# Editing a minibinder against a DUF1033 family protein

A helical tryptophan, the second of two in a row, is the landmark of this site on a DUF1033 family protein from Rossellomorea. The structures and outcomes described here are computed, plausible but untested by experiment.

The target, possibly one domain of the protein: MEKRWRVVSTKSDAEPWWFFDGWEKDIMEEWTFKDKHDAIEKYIKDIQSFQEKFPHKKMKKYHSIAFWDKREVAFCEACDDDLQVYHGLILFEDDKPMVIIDDSETAYKIDESMKTNR

The starting 82-residue minibinder: MRFRSLFRLLARPRSGPRQRELRKKYLLRRLRGMRRFAREFPDDFDEEDREEYEVLEMVLRVMFPEEYRDFAREVLAEEAAN

Co-folded model of the target and the binder:
């Protein structure tokens, strides 16, 4: 099978898990892997790196995480106000966010990486 | 942070028709995206997400009643199909 895994980082005024139309323009980096475990390893490494830079985080479904600093905002003309800037990490299996819930080893590794905030 | 923007979203447009059109598009895009997430991942659409959705829906209803009516009809049709 020709499955591919991707680790994607974003910078946006929206959390990464919404995937609002046009979200692809917010991609900062993208890494593609033919091996699932290599992708997970990269994802965890990026979680650790982002935690060193950003004091706040929130995760949904293991496959997407928003990191932020309250000082980093961007003006939203539609809102007539500043919005929080989010730095996102997303783990894809092909073109869809990876479903990790039934892979307890991977879920555990991700959970452990999220507990450390230095 | 998103809830603190509620009052400014309800304020009259300062830039006139252009800002009003941008606000309408922003509200609809965001509401539709959040509905899509809630349908696909209902267990992960949490209380904070629901509160934001309700605020955005209220702003659409107050500021753009015709578009809200169309959106509400869309929602009912989707729920009837499920």
């Amino acid at each position: 099978m020709e499955k591919r895994w991707r680790v994607v980082s974003t910078k946006s005024d929206a959390e990464p898990w919404w995937f609002f139309d046009g979200w692809e323009k917010d991609i900062m980096e993208e890494w593609t892997f033919k091996d699932k475990h290599d992708a997970i390893e990269k994802y965890i490494k990026d979680i650790q790196s982002f935690q060193e830079k950003f004091p706040h985080k929130k995760m949904k479904k293991y496959h997407s995480i928003a990191f932020w600093d309250k000082r980093e905002v961007a003006f939203c003309e539609a809102c007539d106000d500043d919005l929080q800037v989010y730095h996102g990490l997303i783990l894809f299996e092909d073109d869809k966010p990876m479903v990790i819930i039934d892979d307890s080893e991977t879920a555990y590794k991700i959970d452990e990486s999220m507990k450390t905030n230095r | 942070m998103r809830f603190r923007s509620l009052f400014r979203l309800l304020a009259r447009p300062r830039s006139g028709p252009r800002q009003r059109e941008l606000r309408k598009k922003y509200l609809l895009r965001r509401l539709r995206g959040m509905r899509r997430f809630a349908r696909e991942f209902p267990d992960d659409f949490d209380e904070e997400d629901r509160e934001e959705y309700e605020v955005l829906e209220m702003v659409l209803r107050v500021m753009f009643p015709e578009e809200y009516r169309d959106f509400a009809r869309e929602v009912l049709a989707e729920e009837a199909a499920n």

That tryptophan, target Trp18, belongs to an aromatic run from Trp17 to Phe20. The site also includes Lys58, Lys60 and Lys61, and an acid-rich stretch from Cys76 to Leu83. The binder's second helix spans the aromatic and acidic regions, its first helix lies by the acids, and the loop into its third faces the lysines.

Every edit is to the binder. Each candidate is built on and compared with the current lead, initially the starting design, and its edits carry forward only if it ranks better.

## Arg2 to Glu, Arg23 to Glu, Phe37 to Tyr

This candidate ranks worse. In the first helix, position 2 loses its salt bridge to target Glu15. In the second, position 23 gives up a hydrogen bond to the target's Ala78 backbone, while Tyr37 keeps the old ring's contacts. Reversing two charges beside an acidic surface seems the likelier cost.

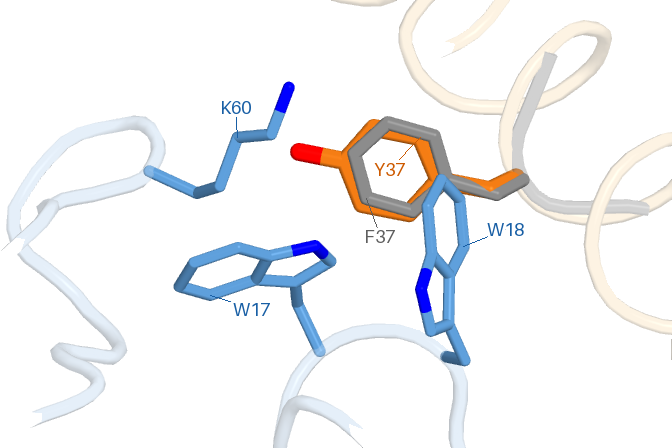
Phe37 to Tyr by target Trp17, Trp18 and Lys60, with the old side chain gray, the new one orange and target residues blue. In every panel, a dashed line is a polar contact in that particular model; a bond that most other predictions lack is treated as absent in the text.

## Asp44 to Glu, Glu48 to Tyr

The ranking is essentially unchanged. In the loop, Glu44 keeps its backbone hydrogen bond to target Lys60 but loses the bond to the backbone of target Lys61. Tyr48, in the third helix, drops the salt bridge to target Lys58, which may be dispensable because binder Asp46 also pairs with that lysine.

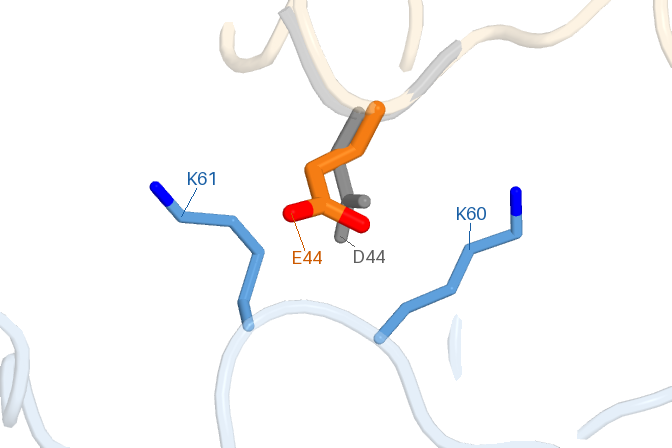
Asp44 to Glu beside target Lys60 and Lys61.

## Gln19 to Leu, Arg23 to Glu, Asp49 to Tyr

Together, these edits are predicted to impair binding. Leu19 and Glu23 rest against target Glu77 and Ala78 where their predecessors made hydrogen bonds to the backbone. Tyr49, in the third helix, gains a hydrogen bond to target Trp17 but cannot keep the salt bridge to target Lys60. The new contacts apparently do not repay the lost polar ones.

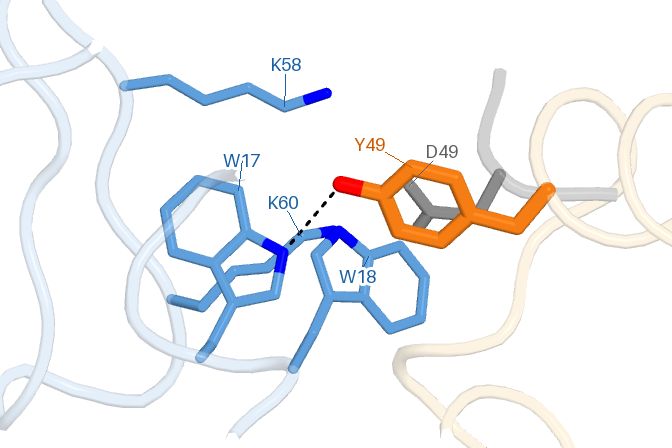
Asp49 to Tyr among target Trp17, Trp18, Lys58 and Lys60.

## Leu9 to Ile, Arg14 to His, Gly33 to Val

The computed effect is neutral. Ile9 sits against target Cys79 as leucine does, and loop position 14 loses only a glancing touch on target Asp80. Val33 adds second-helix packing against target Trp18 and Phe20, without any evident overall benefit.

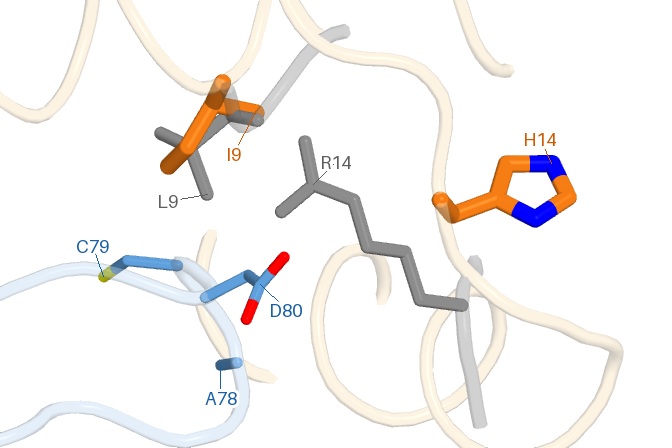
Leu9 to Ile and Arg14 to His near target Ala78, Cys79 and Asp80.

## Arg8 to Gln, Gln19 to Lys, Phe37 to Leu

The combination is computed to be unfavorable. Neutral Gln8 loses the first helix's salt bridge to target Asp81, although Lys19 finds one with target Asp80. Leu37 touches only target Trp18, whereas phenylalanine also reaches Trp17 and Lys60. Either loss could matter.

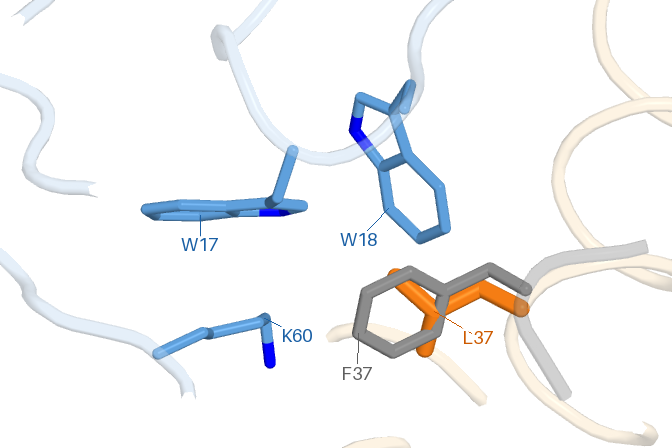
Phe37 to Leu by target Trp17, Trp18 and Lys60.

## Leu22 to Phe, Arg29 to Tyr, Met34 to Glu

This candidate ranks far worse. It has no reliable binding pose, so its contacts cannot be read. In the current lead, Leu22 fits against target Glu77 and Ala78, Arg29 grazes target Phe20 and Asp21, and Met34 lies on target Trp18 and Phe20. Crowding at 22 or a charge against aromatic rings at 34 might disrupt this second-helix face.

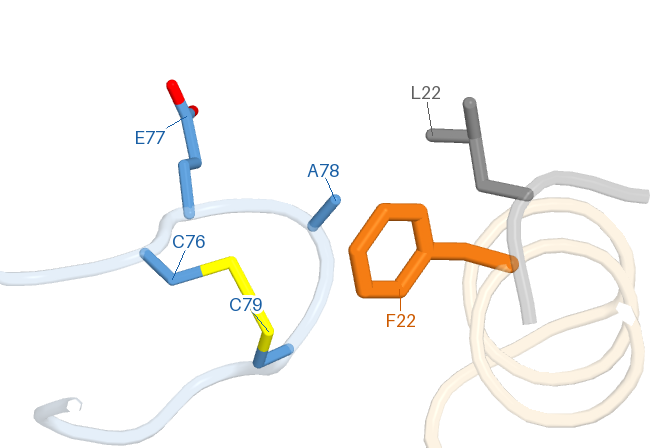
Leu22 to Phe with target Cys76, Glu77, Ala78 and Cys79.

## Arg14 to Ser, Phe37 to Leu, Asp49 to Thr

Predicted binding is greatly impaired. Ser14 has little contact to lose, but Leu37 again lets go of target Trp17 and Lys60, and Thr49 forfeits the salt bridge to that lysine. Binder Phe45 also leaves target Trp18. The packing around the tryptophans seems to loosen from several sides at once.

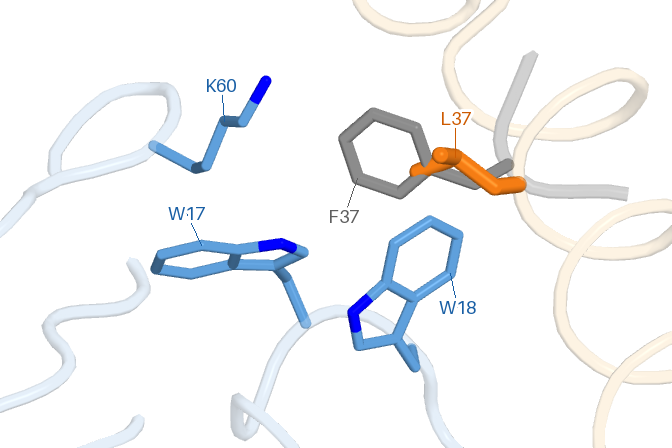
Phe37 to Leu with target Trp17, Trp18 and Lys60.

## Arg14 to Lys, Gln19 to Leu, Tyr26 to Leu

The candidate ranks level with the current lead. Lys14 makes no lasting contact, and Leu19 trades a hydrogen bond for packing on target Glu77. Midway along the second helix, Leu26 keeps only target Ala78, losing Cys76, Cys79 and Leu83. The contacts do not explain why this costs so little.

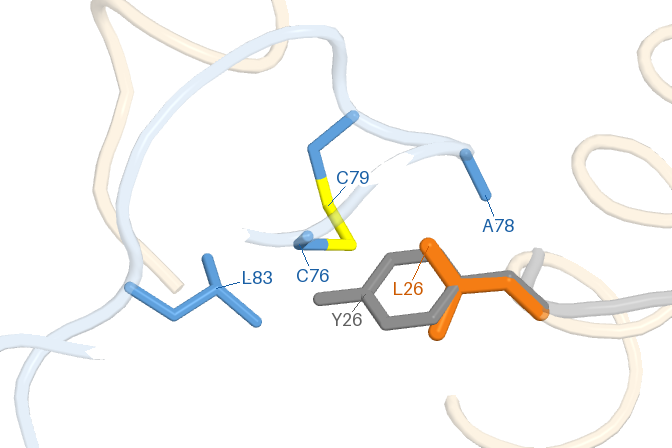
Tyr26 to Leu facing target Cys76, Ala78, Cys79 and Leu83.

## Arg8 to Lys, Arg14 to Pro

Little changes in predicted binding. Lys8 preserves both the packing and the salt bridge with target Asp81, and Pro14 stays clear of the target. Binder Arg30 loses its salt bridge to target Glu15, as in several earlier neutral and unfavorable candidates, so that pairing says little about rank.

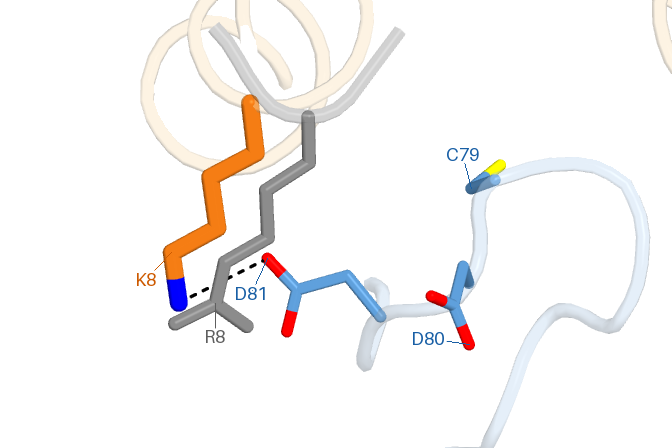
Arg8 to Lys near target Cys79, Asp80 and Asp81.

## Tyr26 to Phe, Arg29 to Ile

This pair is predicted to improve binding and becomes the current lead. Without the hydroxyl, Phe26 still covers target Cys76, Ala78, Cys79 and Leu83, a largely nonpolar patch. Ile29 settles on target Phe20, which arginine only grazes, and binder Arg30 switches its salt bridge from target Glu15 to Asp13. A more hydrophobic helix face plausibly helps, though the two edits cannot be separated.

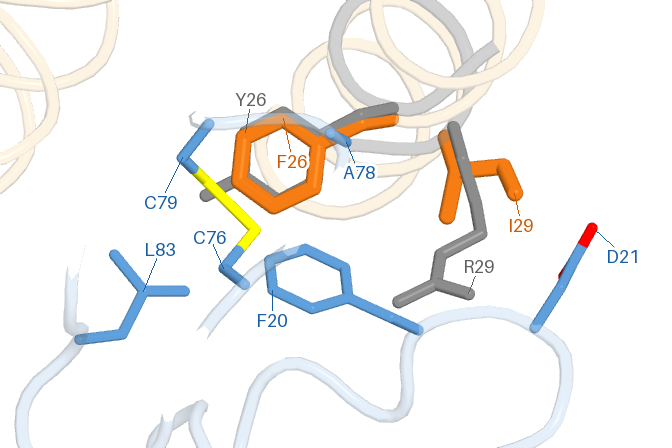
Tyr26 to Phe and Arg29 to Ile with target Phe20, Asp21, Cys76, Ala78, Cys79 and Leu83.

## Arg8 to Lys, Arg18 to Leu, Phe37 to Val

Against the new lead, this candidate ranks worse. Lys8 touches target Asp81 without a salt bridge, and Leu18, early in the second helix, loses the one to target Glu77. Val37, like leucine before it, reaches only target Trp18, again suggesting that a smaller side chain underfills this spot.

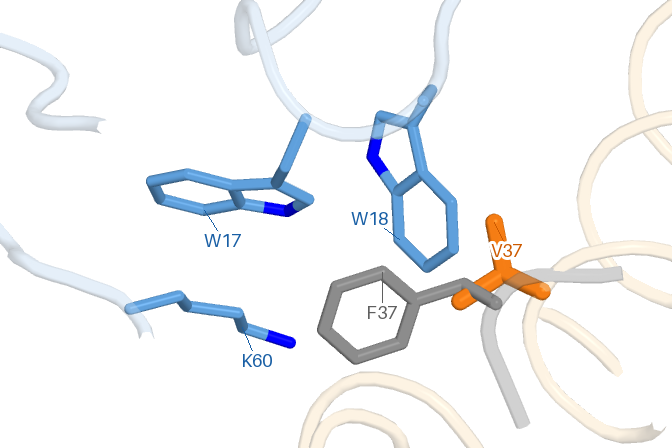
Phe37 to Val by target Trp17, Trp18 and Lys60.

## Arg8 to Lys, Arg30 to Ala, Gly33 to Ala

These edits are computed to be unfavorable. Both alanines touch target Phe20, but the salt bridges from position 30 to target Asp13 and from position 8 to target Asp81 disappear. Binder Phe26 and Met34 also lose some packing. Since Lys8 is tolerated in an earlier candidate, removing Arg30 is the stronger suspect.

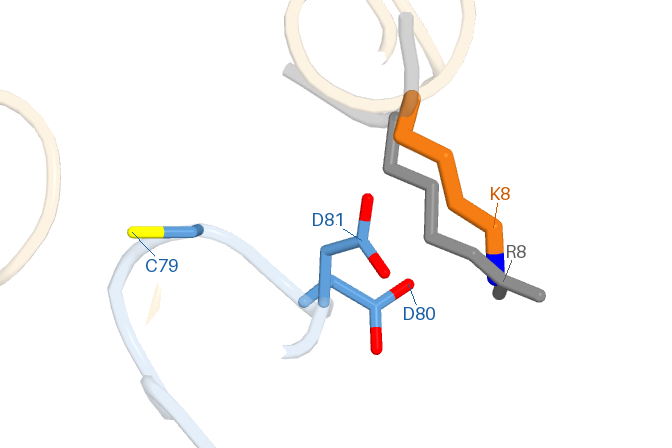
Arg8 to Lys beside target Cys79, Asp80 and Asp81.

## Leu9 to Phe, Arg30 to Met, Arg36 to Trp

The ranking is much worse. Phe9 no longer holds target Cys79. Met30 keeps target Phe20 but cannot pair with Asp13, and Trp36, late in the second helix, replaces a hydrogen bond to the target's Phe19 backbone with packing. Hydrophobic bulk appears a poor substitute for these arginines, though Phe9 may share the blame.

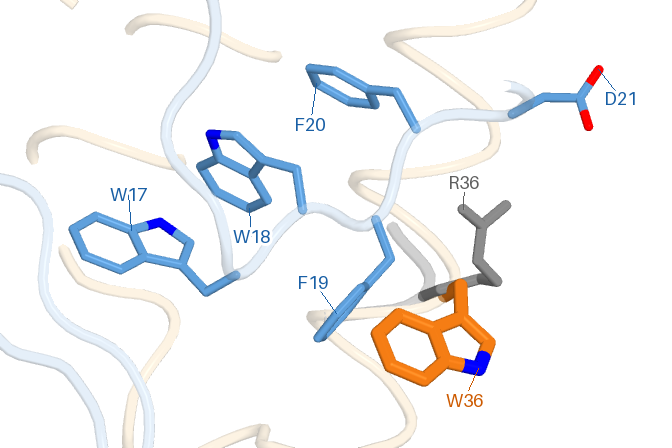
Arg36 to Trp along target Trp17, Trp18, Phe19, Phe20 and Asp21.

## Leu9 to Met, Phe41 to Asn, Asp46 to Glu

The trio is computed to be favorable, and this candidate takes over as the current lead. Met9 maintains the contact with target Cys79, and the longer Glu46 keeps the salt bridges to target Lys58 and Lys60. In the same loop, Asn41 adds a hydrogen bond to target Lys61, where phenylalanine only packs, and binder Asp44 now forms a salt bridge with that lysine. A more polar setting for its charge could explain the gain, but no edit is tested alone.

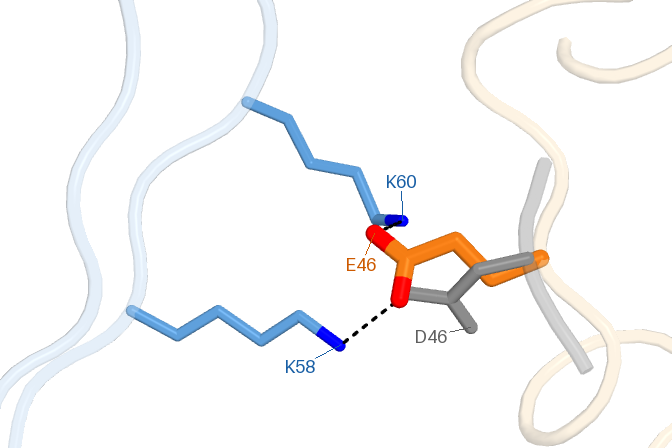
Asp46 to Glu with target Lys58 and Lys60.

## Ser5 to Thr, Met63 to Trp

The rank holds steady. In the first helix, Thr5 keeps the hydrogen bond to the target's Asp82 backbone and loses the one to Asp81, while adding packing on target Cys79 and Leu83. These changes may cancel. Position 63, in the third helix, has no lasting target contact either way.

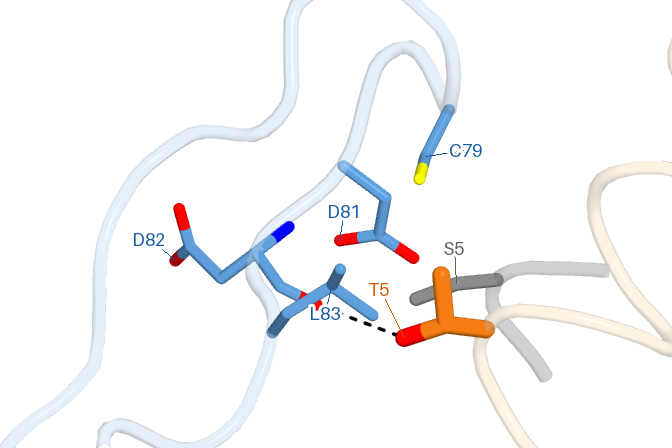
Ser5 to Thr among target Cys79, Asp81, Asp82 and Leu83.

## Arg8 to Lys, Arg12 to Asn, Glu40 to Gln

No appreciable change in binding is predicted. Lys8 exchanges the salt bridge with target Asp81 for a hydrogen bond to the target's Asp80 backbone, suggesting some latitude here. Asn12 loses only a faint loop contact with Asp80, and position 40 remains off the interface.

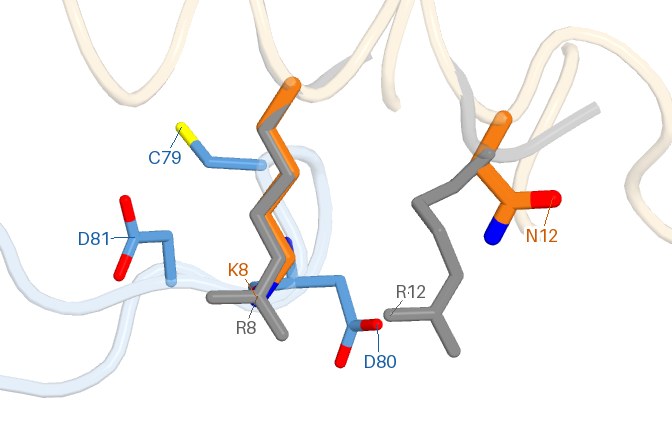
Arg8 to Lys and Arg12 to Asn near target Cys79, Asp80 and Asp81.

## Ser15 to Lys, Glu48 to Ile

This candidate ranks about the same. Lys15 reaches from the first loop to form a salt bridge with target Asp80, while Ile48 gives up the one to target Lys58. This may be an even trade, or both pairs may be worth little, as the earlier Tyr48 suggests for the latter.

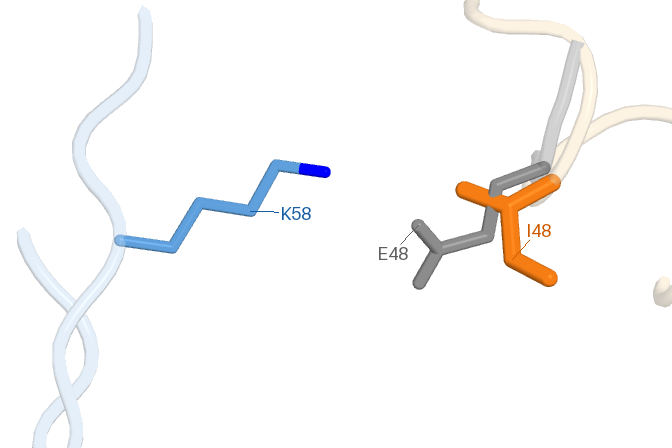
Glu48 to Ile beside target Lys58.

## Arg8 to Lys, Arg14 to Pro, Arg35 to Phe

The edits are computed to be neutral. Lys8 retains the salt bridge to target Asp81 with less packing. Positions 14 and 35 have no persistent target contact before or after, which fits the flat result.

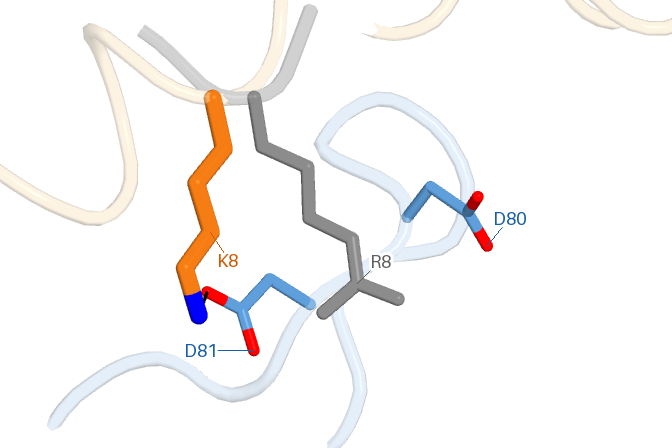
Arg8 to Lys with target Asp80 and Asp81.

## Ile29 to Leu, Arg30 to Pro, Glu46 to Tyr

These edits are predicted to impair binding severely. Leu29 slips off target Phe20, Pro30 loses the hydrogen bond and salt bridge to target Asp13, and Tyr46 abandons the salt bridges to target Lys58 and Lys60. Proline may also distort the second helix, which would fit binder Arg18 and Gln19 both releasing target Glu77.

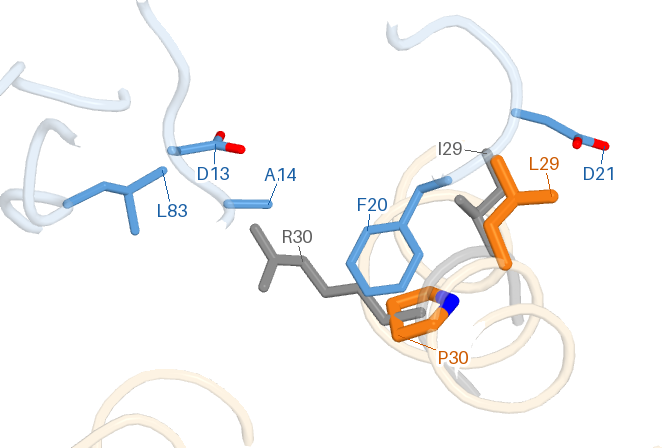
Arg30 to Pro and Ile29 to Leu with target Asp13, Ala14, Phe20, Asp21 and Leu83.

## The final design

The best design carries Leu9 to Met, Tyr26 to Phe, Arg29 to Ile, Phe41 to Asn and Asp46 to Glu. It ranks far better than the start, and its interface is predicted with confidence.

Its sequence: MRFRSLFRMLARPRSGPRQRELRKKFLLIRLRGMRRFARENPDDFEEEDREEYEVLEMVLRVMFPEEYRDFAREVLAEEAAN

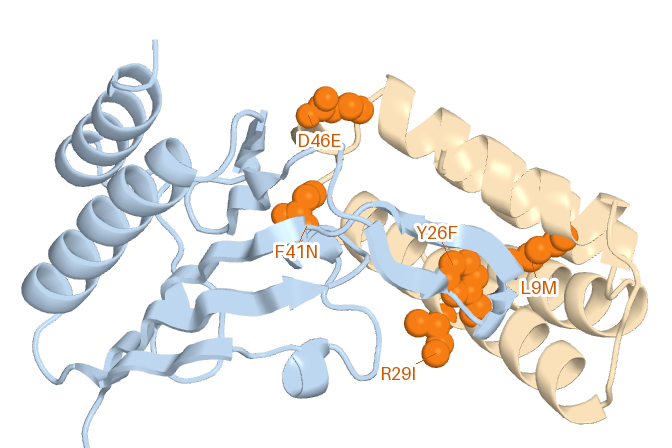
The final complex, with the target pale blue, the binder pale orange and side chains that differ from the start as orange spheres.

## What this target wants

The predictions favor a hydrophobic face on the binder's second helix: Phe37 against both target tryptophans, Met34 and Ile29 on the aromatic run, and Leu22 and Phe26 around target Ala78, though leucine is tolerated at 26. A nonaromatic, hydrophobic residue at 9 suits target Cys79.

Around this core, they favor complementary charge. Arginines at binder positions 2, 18, 23 and 30, with arginine or lysine at 8, face the target's acidic regions, and Arg36 bonds to its backbone. Acids at 44, 46 and 49, with a polar Asn41, meet the target's lysines. Binder positions 14 and 48 appear permissive.

The changes to avoid, each seen only alongside other edits, are shrinking Phe37, replacing Arg30, removing the acid at 46 or 49, and placing an acid at 2, 23 or 34. Extra contacts alone do not reliably improve predicted binding.